Fitting a helical minibinder to a charged acetyltransferase surface

A protein surface rich in arginine and lysine poses a double problem. These side chains end in positive charges that need water or a polar partner, yet their long stems offer greasy surface to pack against. The site considered here, on a GCN5-related N-acetyltransferase from Ktedonobacterales, combines such residues with a glycine-rich loop and a few acids.

The target sequence is: MFTLDAVTLRPLEPNDIESVYAWFADIETGIWGGWTPALEKPLSHHAFRPFFEQHMVQTKDDQVMLGIEFEKQLVGFLQLVMIDLRMRRAALGICIGEKHLRGQGIGRTALRLLLDYGFTVKGLERVYAEVFSFNQRSQKLMEHVGFQREGLLRQHDFHNGVRQDTYIFGILKPEFYQKYETIFKQDLSVN

The starting design, an 88-residue minibinder, is: MMTIEDLLASKRSPDEKIDILLDILMEALVELWPYQDDPELVAAYNRMDNALKRLDDAGALPEADLEEFFEGYREFERLYEERERARQ

Here is the predicted structure of the unmutated complex.
Amino acid sequence: MFTLDAVTLRPLEPNDIESVYAWFADIETGIWGGWTPALEKPLSHHAFRPFFEQHMVQTKDDQVMLGIEFEKQLVGFLQLVMIDLRMRRAALGICIGEKHLRGQGIGRTALRLLLDYGFTVKGLERVYAEVFSFNQRSQKLMEHVGFQREGLLRQHDFHNGVRQDTYIFGILKPEFYQKYETIFKQDLSVN
Amino acid sequence: MMTIEDLLASKRSPDEKIDILLDILMEALVELWPYQDDPELVAAYNRMDNALKRLDDAGALPEADLEEFFEGYREFERLYEERERARQ
């Protein structure tokens, strides 16, 4: 559990399924564009539960999946996936699902927390994100966090029945800490 | 519409306030999309964007840059409402 200002990252729990299911049904774009299986296959709440529990609540070694809380309300989730500890890199995804809470400055603070965790605790040296070329909101967010746009992958993804171009954004550990300070040094003595 | 007074009255840190302004800018960017060839709307957006970059670089809330951001924001919203009305 990690907190900065009014934003807390915590593991997802089984009781979070109601919020997450509603967001999956309504998510059209995200920083990680291939992560919308519910939009391609309409699933009942019951059919969604095994996916949620097996892939979002249960943690795998190559994955970090965390819920975003703002003022004690779950408002989204974020993840590091394809964590490769030999190459020290991972892919990033984020979803702010509660639309009425957009405008509270949650996105950059949540990404700062996840990146700080990835670079300091997981020992990563590089984090990257794939963002649909039409998702200008997410592209602007990546830029303000400190990511650099590194390339365009033509027809890389499939979204709403069509192939989509995808930008690659990347951020390196030195670039991140040139802009931000870690919060995890204060907690090193606990263990 | 959030005002500069609303933002400054909140109990949030400077970094939190900058993040709120970023969210405002991102919504304006979405609204700008149908009007990306409109020089007045683009100029108002760029005014907000440039002010936010200076606020972020400072890590603080210099009054002049906050005023510039909110002037751009008010101008952008006024122009956007005019374009939406004419479009409908």

All structures and binding effects described here are computed, and confirming them would take experiments. In this ranked series of variants, each design is compared with the working design, the best so far, which changes only when a variant scores above it. Edited positions always belong to the binder, which meets the target mainly through its second helix, helped by the preceding loop and the third helix.

What does the charge reversal E16->R do early in the second helix? Prediction: it scores about level with the start and is not kept. Glutamate sits uncomfortably near the like charge of target D5. Arginine still rests against D5 and adds hydrogen bonds to the backbone of target D5, Q104 and G105. The contacts do not explain why this brings no gain.

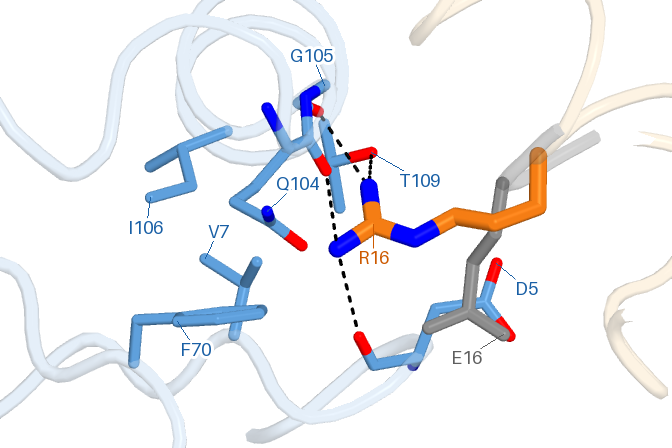
E16->R near target D5, Q104 and G105, with the old side chain in gray, the new one in orange and target residues in blue. Dashes in these pictures mark polar contacts in a single prediction; only those that persist from model to model count as bonds in the text.

How does S13->K in the loop fare together with D19->H in the second helix? Prediction: the pair scores below the working design. S13 only grazes target D5, but D19 lies against target G105 and R108, forming a salt bridge to R108 and a hydrogen bond to T109. The variant has no reliable modelled placement. Disturbing that network is a plausible cause, though the two edits cannot be separated.

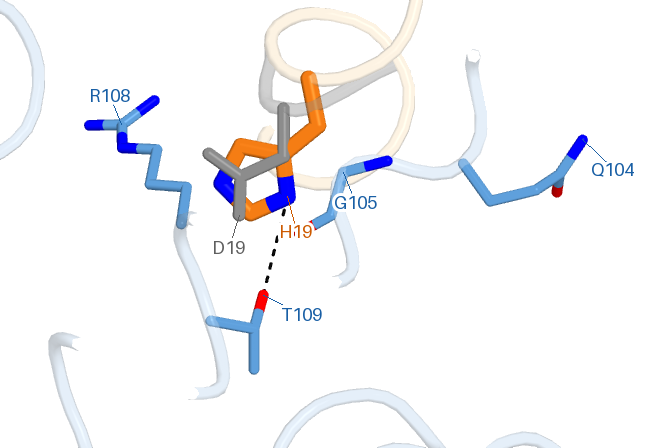
D19->H beside target G105, R108 and T109.

What about D56->W, in the third helix? Prediction: the calculation disfavors it. The aspartate forms salt bridges with target R108 and K179, which a large, neutral ring cannot reproduce. Where the tryptophan would sit is uncertain, and either bulk or lost charge could be responsible.

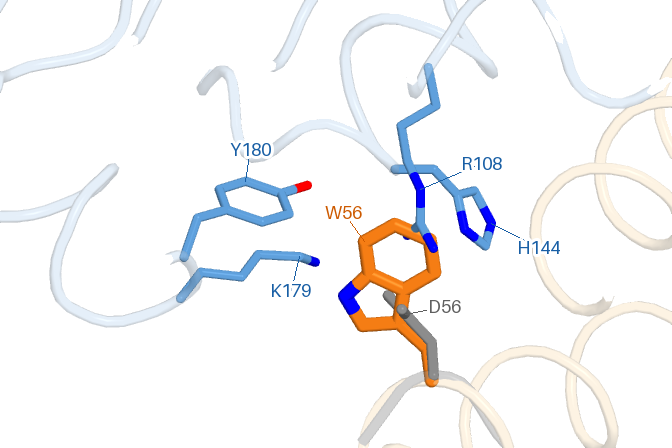
D56->W laid onto the earlier design's pose, near target R108, H144 and K179.

How does a small polar residue do there, with D56->S? Prediction: this design also scores below the working design. Its bound arrangement is unresolved, but serine is unlikely to crowd target R108 or K179, so size alone is a poor explanation.

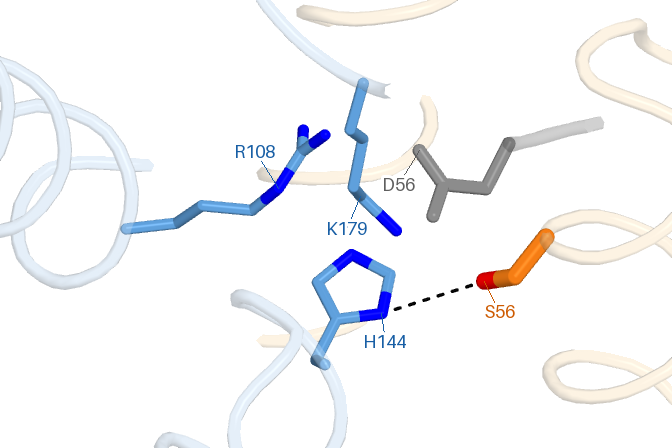
D56->S with target R108, H144 and K179.

And the longer polar side chain of D56->Q? Prediction: it too is disfavored. Glutamine can form hydrogen bonds but carries no charge, and again no dependable complex emerges. Three very different neutral replacements all lose, suggesting that target R108 and K179 need a negative partner. D56 stays.

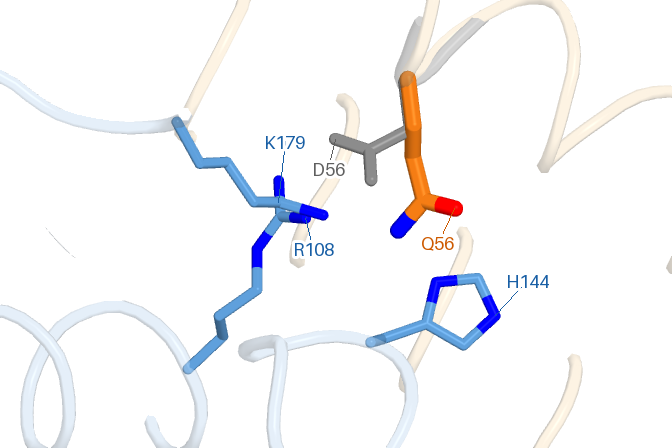
D56->Q superimposed on the earlier design's pose, beside target R108, H144 and K179.

What happens with D15->S and E16->M, neighbors in the second helix? Prediction: the design scores above the start. At position 15, a salt bridge to target R112 becomes a hydrogen bond. M16 keeps the contact with target D5 and also reaches target F70, while binder R12 loses a hydrogen bond to target Q104. Exchanging charge repulsion for nonpolar packing may help, but arginine also removed the repulsion without a gain, and neither edit is tested alone. Both enter the working design.

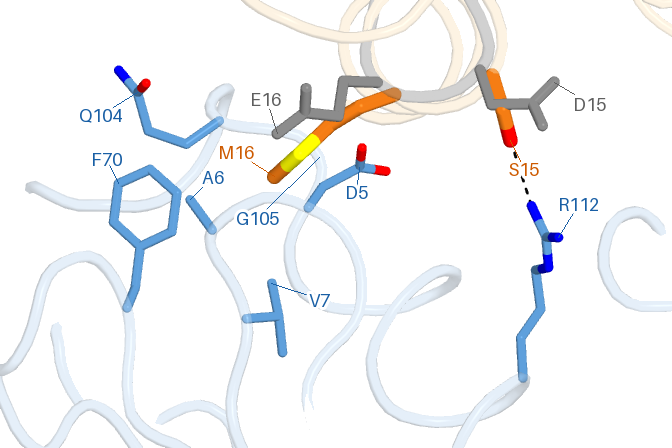
D15->S and E16->M with target D5, F70 and R112.

What does L22->D do in the middle of the second helix? Prediction: it scores far below the working design. Leucine lies against target R108 and H144, and the variant cannot be placed with confidence. An acid near arginine may look attractive, but this position probably needs to cover the arginine's stem and the histidine ring, a job poorly suited to a short, strongly hydrated side chain.

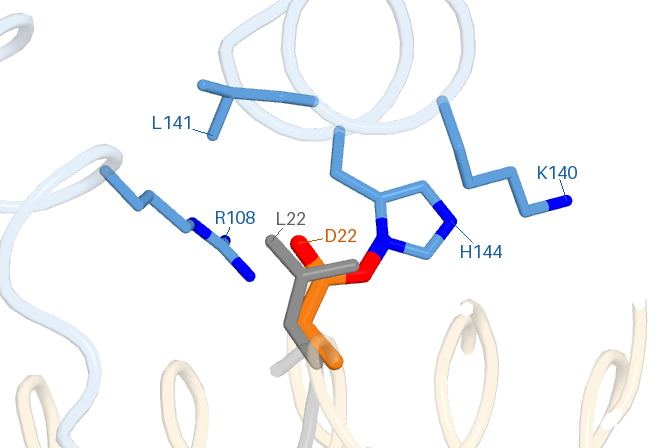
L22->D among target R108, K140, L141 and H144.

How do D19->N and M26->I, both in the second helix, fare together? Prediction: the calculation strongly favors them. N19 preserves the packing against target G105 and R108 and the hydrogen bond to T109, while a hydrogen bond replaces the salt bridge to R108. I26 touches target R137, K140 and L141, as methionine did. Elsewhere, target H144 gains packing from binder L25 and a hydrogen bond from binder D49, and binder S15 loses its bond to target R112.

Asparagine keeps the shape of aspartate, and the less flexible isoleucine may fit the same patch at a smaller cost in freedom of motion. The credit cannot be divided, and both edits are carried forward.

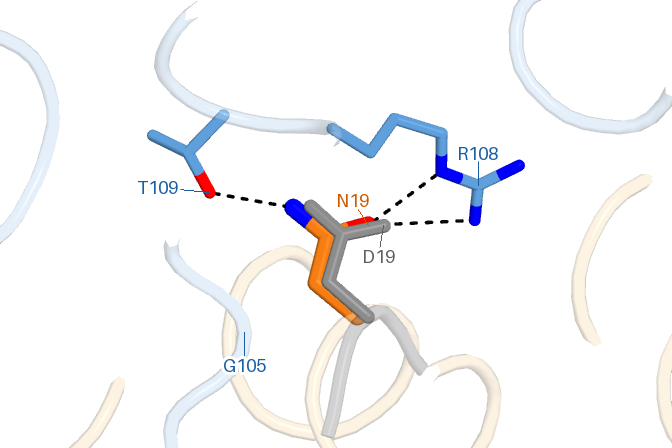
D19->N beside target G105, R108 and T109.

What is the effect of shortening a side chain with L22->A? Prediction: the design falls below the working design. Alanine still touches target H144 but no longer reaches R108. Binder I26 picks up contact with H144, while binder L29 leaves target Q136 and binder D49 loses its bond to H144. Leucine's reach appears useful, and it stays.

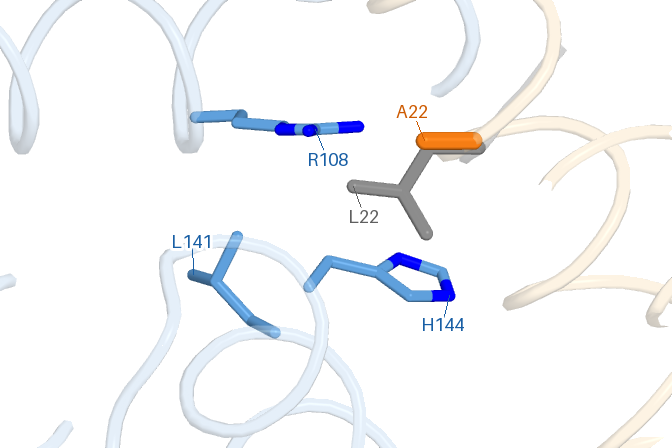
L22->A with target R108, L141 and H144.

What follows from E27->Y, further along the second helix? Prediction: it is strongly disfavored. Glutamate forms a salt bridge with target R137, whereas tyrosine finds no lasting partner on the target. The missing charge pair is the likely cost.

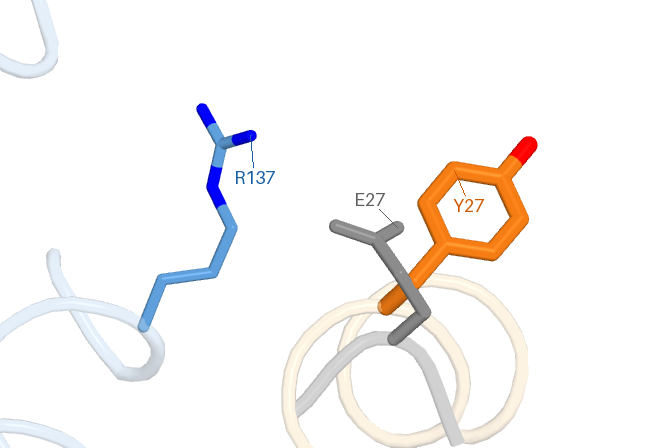
E27->Y near target R137.

How does L52->S in the third helix compare? Prediction: it scores above the working design and is kept. Leucine leans on target H144, while serine makes no consistent target contact. Binder I26 now meets H144, binder L25 and D49 lose their contacts with it, and binder L29 leaves target Q136. The helices may settle differently around the histidine, but the contacts offer no clear reason for the gain.

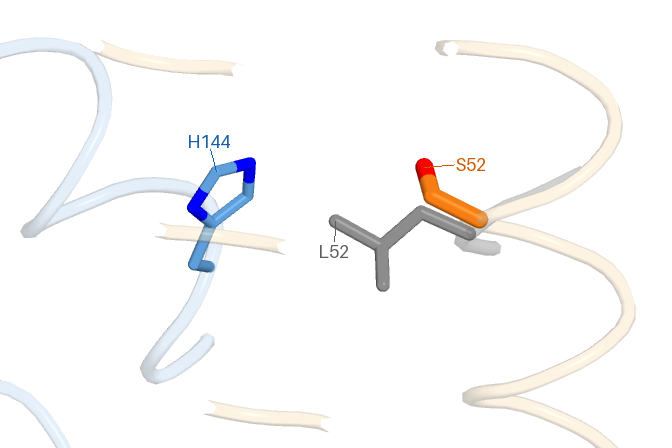
L52->S beside target H144.

What does L29->A do toward the far end of the second helix? Prediction: the result is essentially unchanged, so L29 remains. Both leucine and alanine touch target K140, which suggests that the larger side chain adds little here.

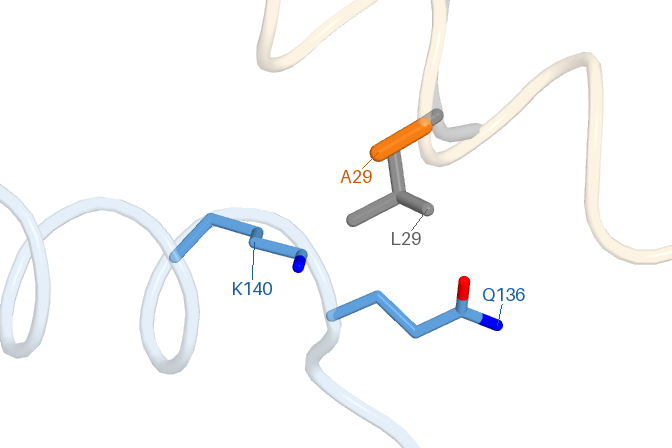
L29->A with target Q136 and K140.

What if position 52 takes an aromatic ring, with S52->F? Prediction: it roughly ties with the working design, which keeps serine. Phenylalanine restores packing against target H144, binder I26 loses its own contact there, and binder M16 gains one with target T109. Since a large ring does about as well as serine, the earlier gain is hard to attribute simply to removing bulk.

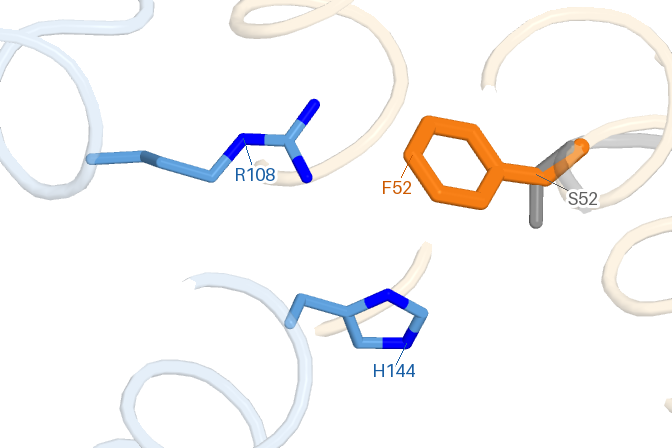
S52->F near target R108 and H144.

How does the long, charged side chain of L22->K fare? Prediction: it lands far below the working design. Lysine lies against target R108 and H144 just as leucine does, so the contact partners alone do not explain the drop. Holding a positive charge in a sheltered spot near arginine is probably costly.

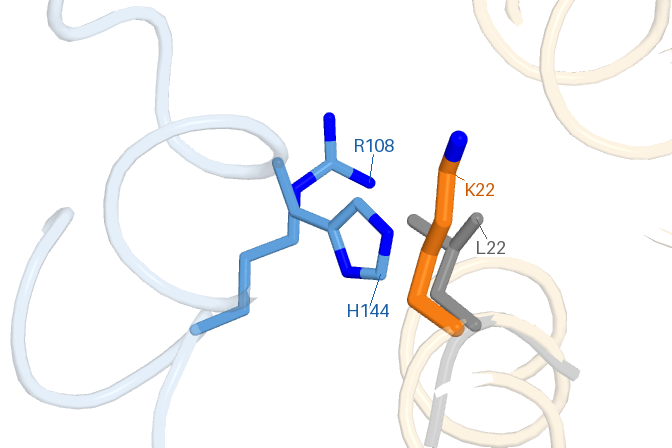
L22->K with target R108 and H144.

What happens when L22->K is joined by its neighbor D23->E? Prediction: the calculation strongly disfavors this pair. In the working design, D23 nestles against target G103 and hydrogen bonds to the backbone of G103, Q104 and G105. Glutamate's extra carbon could spoil that geometry. However, the variant has no trustworthy placement, and L22->K is already very costly alone, so the effect of D23->E remains unknown.

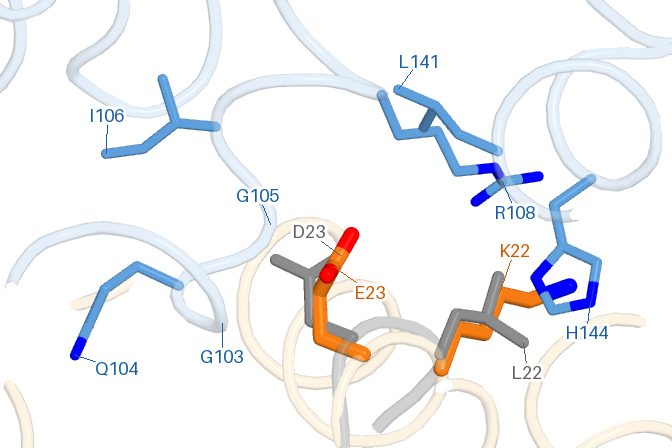
L22->K and D23->E with target G103, Q104, G105, R108 and H144.

What comes of removing a large ring with W33->A, late in the second helix? Prediction: the design scores about the same, and W33 is retained. Tryptophan rests on target Q136, which alanine hardly reaches. This contact at the rim seems to contribute little despite the ring's size.

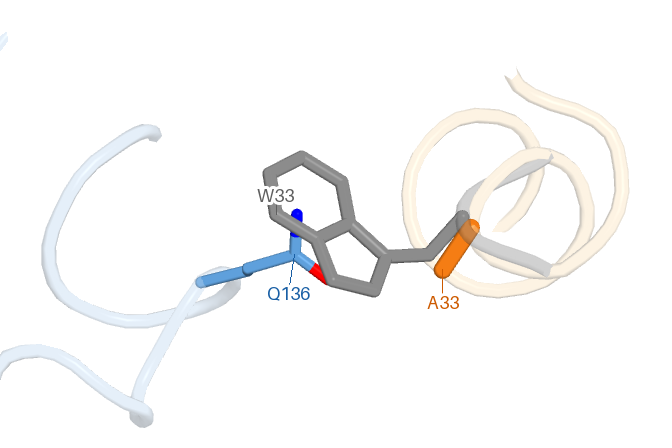
W33->A beside target Q136.

What about introducing that ring at another position, with E27->W? Prediction: it scores far below the working design. The salt bridge to target R137 disappears, leaving only a glancing contact with target R102. As with tyrosine, aromatic surface appears to be no substitute for the acid.

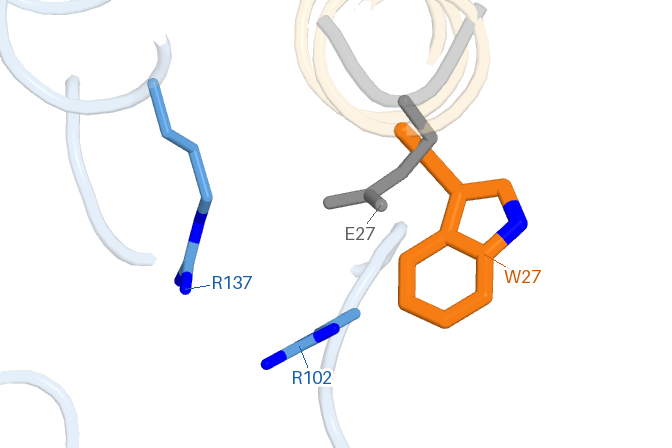
E27->W with target R102 and R137.

How do R12->I in the loop and I26->R in the second helix fare together? Prediction: they are heavily disfavored. R12 packs against target F70 and forms a salt bridge with target E71, and isoleucine maintains neither. R26 keeps contact with target K140, L141 and H144 and adds a hydrogen bond to H144, but loses R137, while binder L29 regains target Q136. The lost loop contacts, the new positive charge beside K140, or both could account for the result.

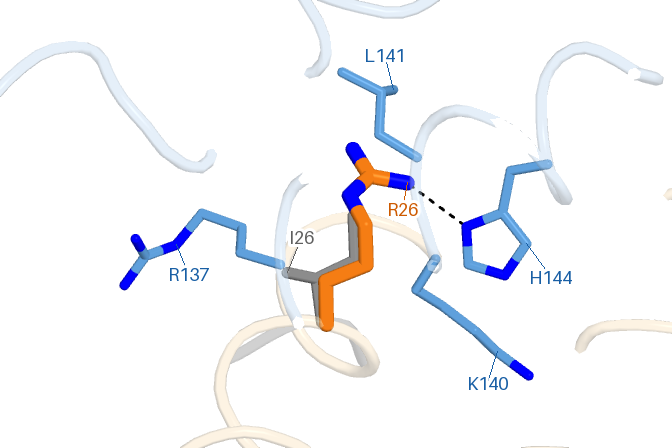
I26->R among target R137, K140, L141 and H144.

The best design overall carries D15->S, E16->M, D19->N, M26->I and L52->S. It scores far above the start, and its interface is predicted with confidence.

Its sequence is: MMTIEDLLASKRSPSMKINILLDILIEALVELWPYQDDPELVAAYNRMDNASKRLDDAGALPEADLEEFFEGYREFERLYEERERARQ

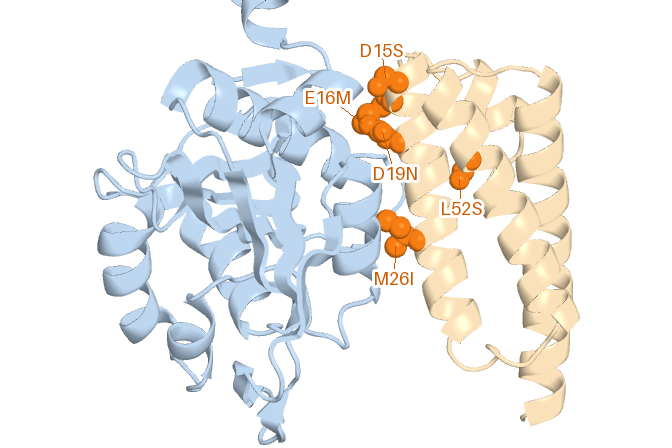
The whole final complex, with the target in pale blue, the binder in pale orange and side chains that differ from the start as orange spheres.

Against this target, the predictions favor a nonpolar center flanked by well-placed acids. In the center, binder L22 covers target R108 and H144, and binder I26 packs against target R137, K140, L141 and H144. On the flanks, binder E27 pairs with target R137 and binder D56 with target R108 and K179. The favored design also has methionine at 16 against target F70, asparagine at 19 bonding to target R108 and T109, aspartate at 23 holding the backbone of the target's glycine-rich loop, and arginine at 12 facing target E71, although the evidence for these comes from paired edits.

Binder positions 29 and 33 each tolerate alanine, and position 52 does about equally well with serine or phenylalanine, with serine favored over leucine. The calculations argue against either charge or a shortened side chain at 22, aromatic rings in place of the acid at 27, and neutral residues at 56. Even on this positively charged surface, an acid is favored only in particular places, and added contacts do not by themselves improve predicted binding.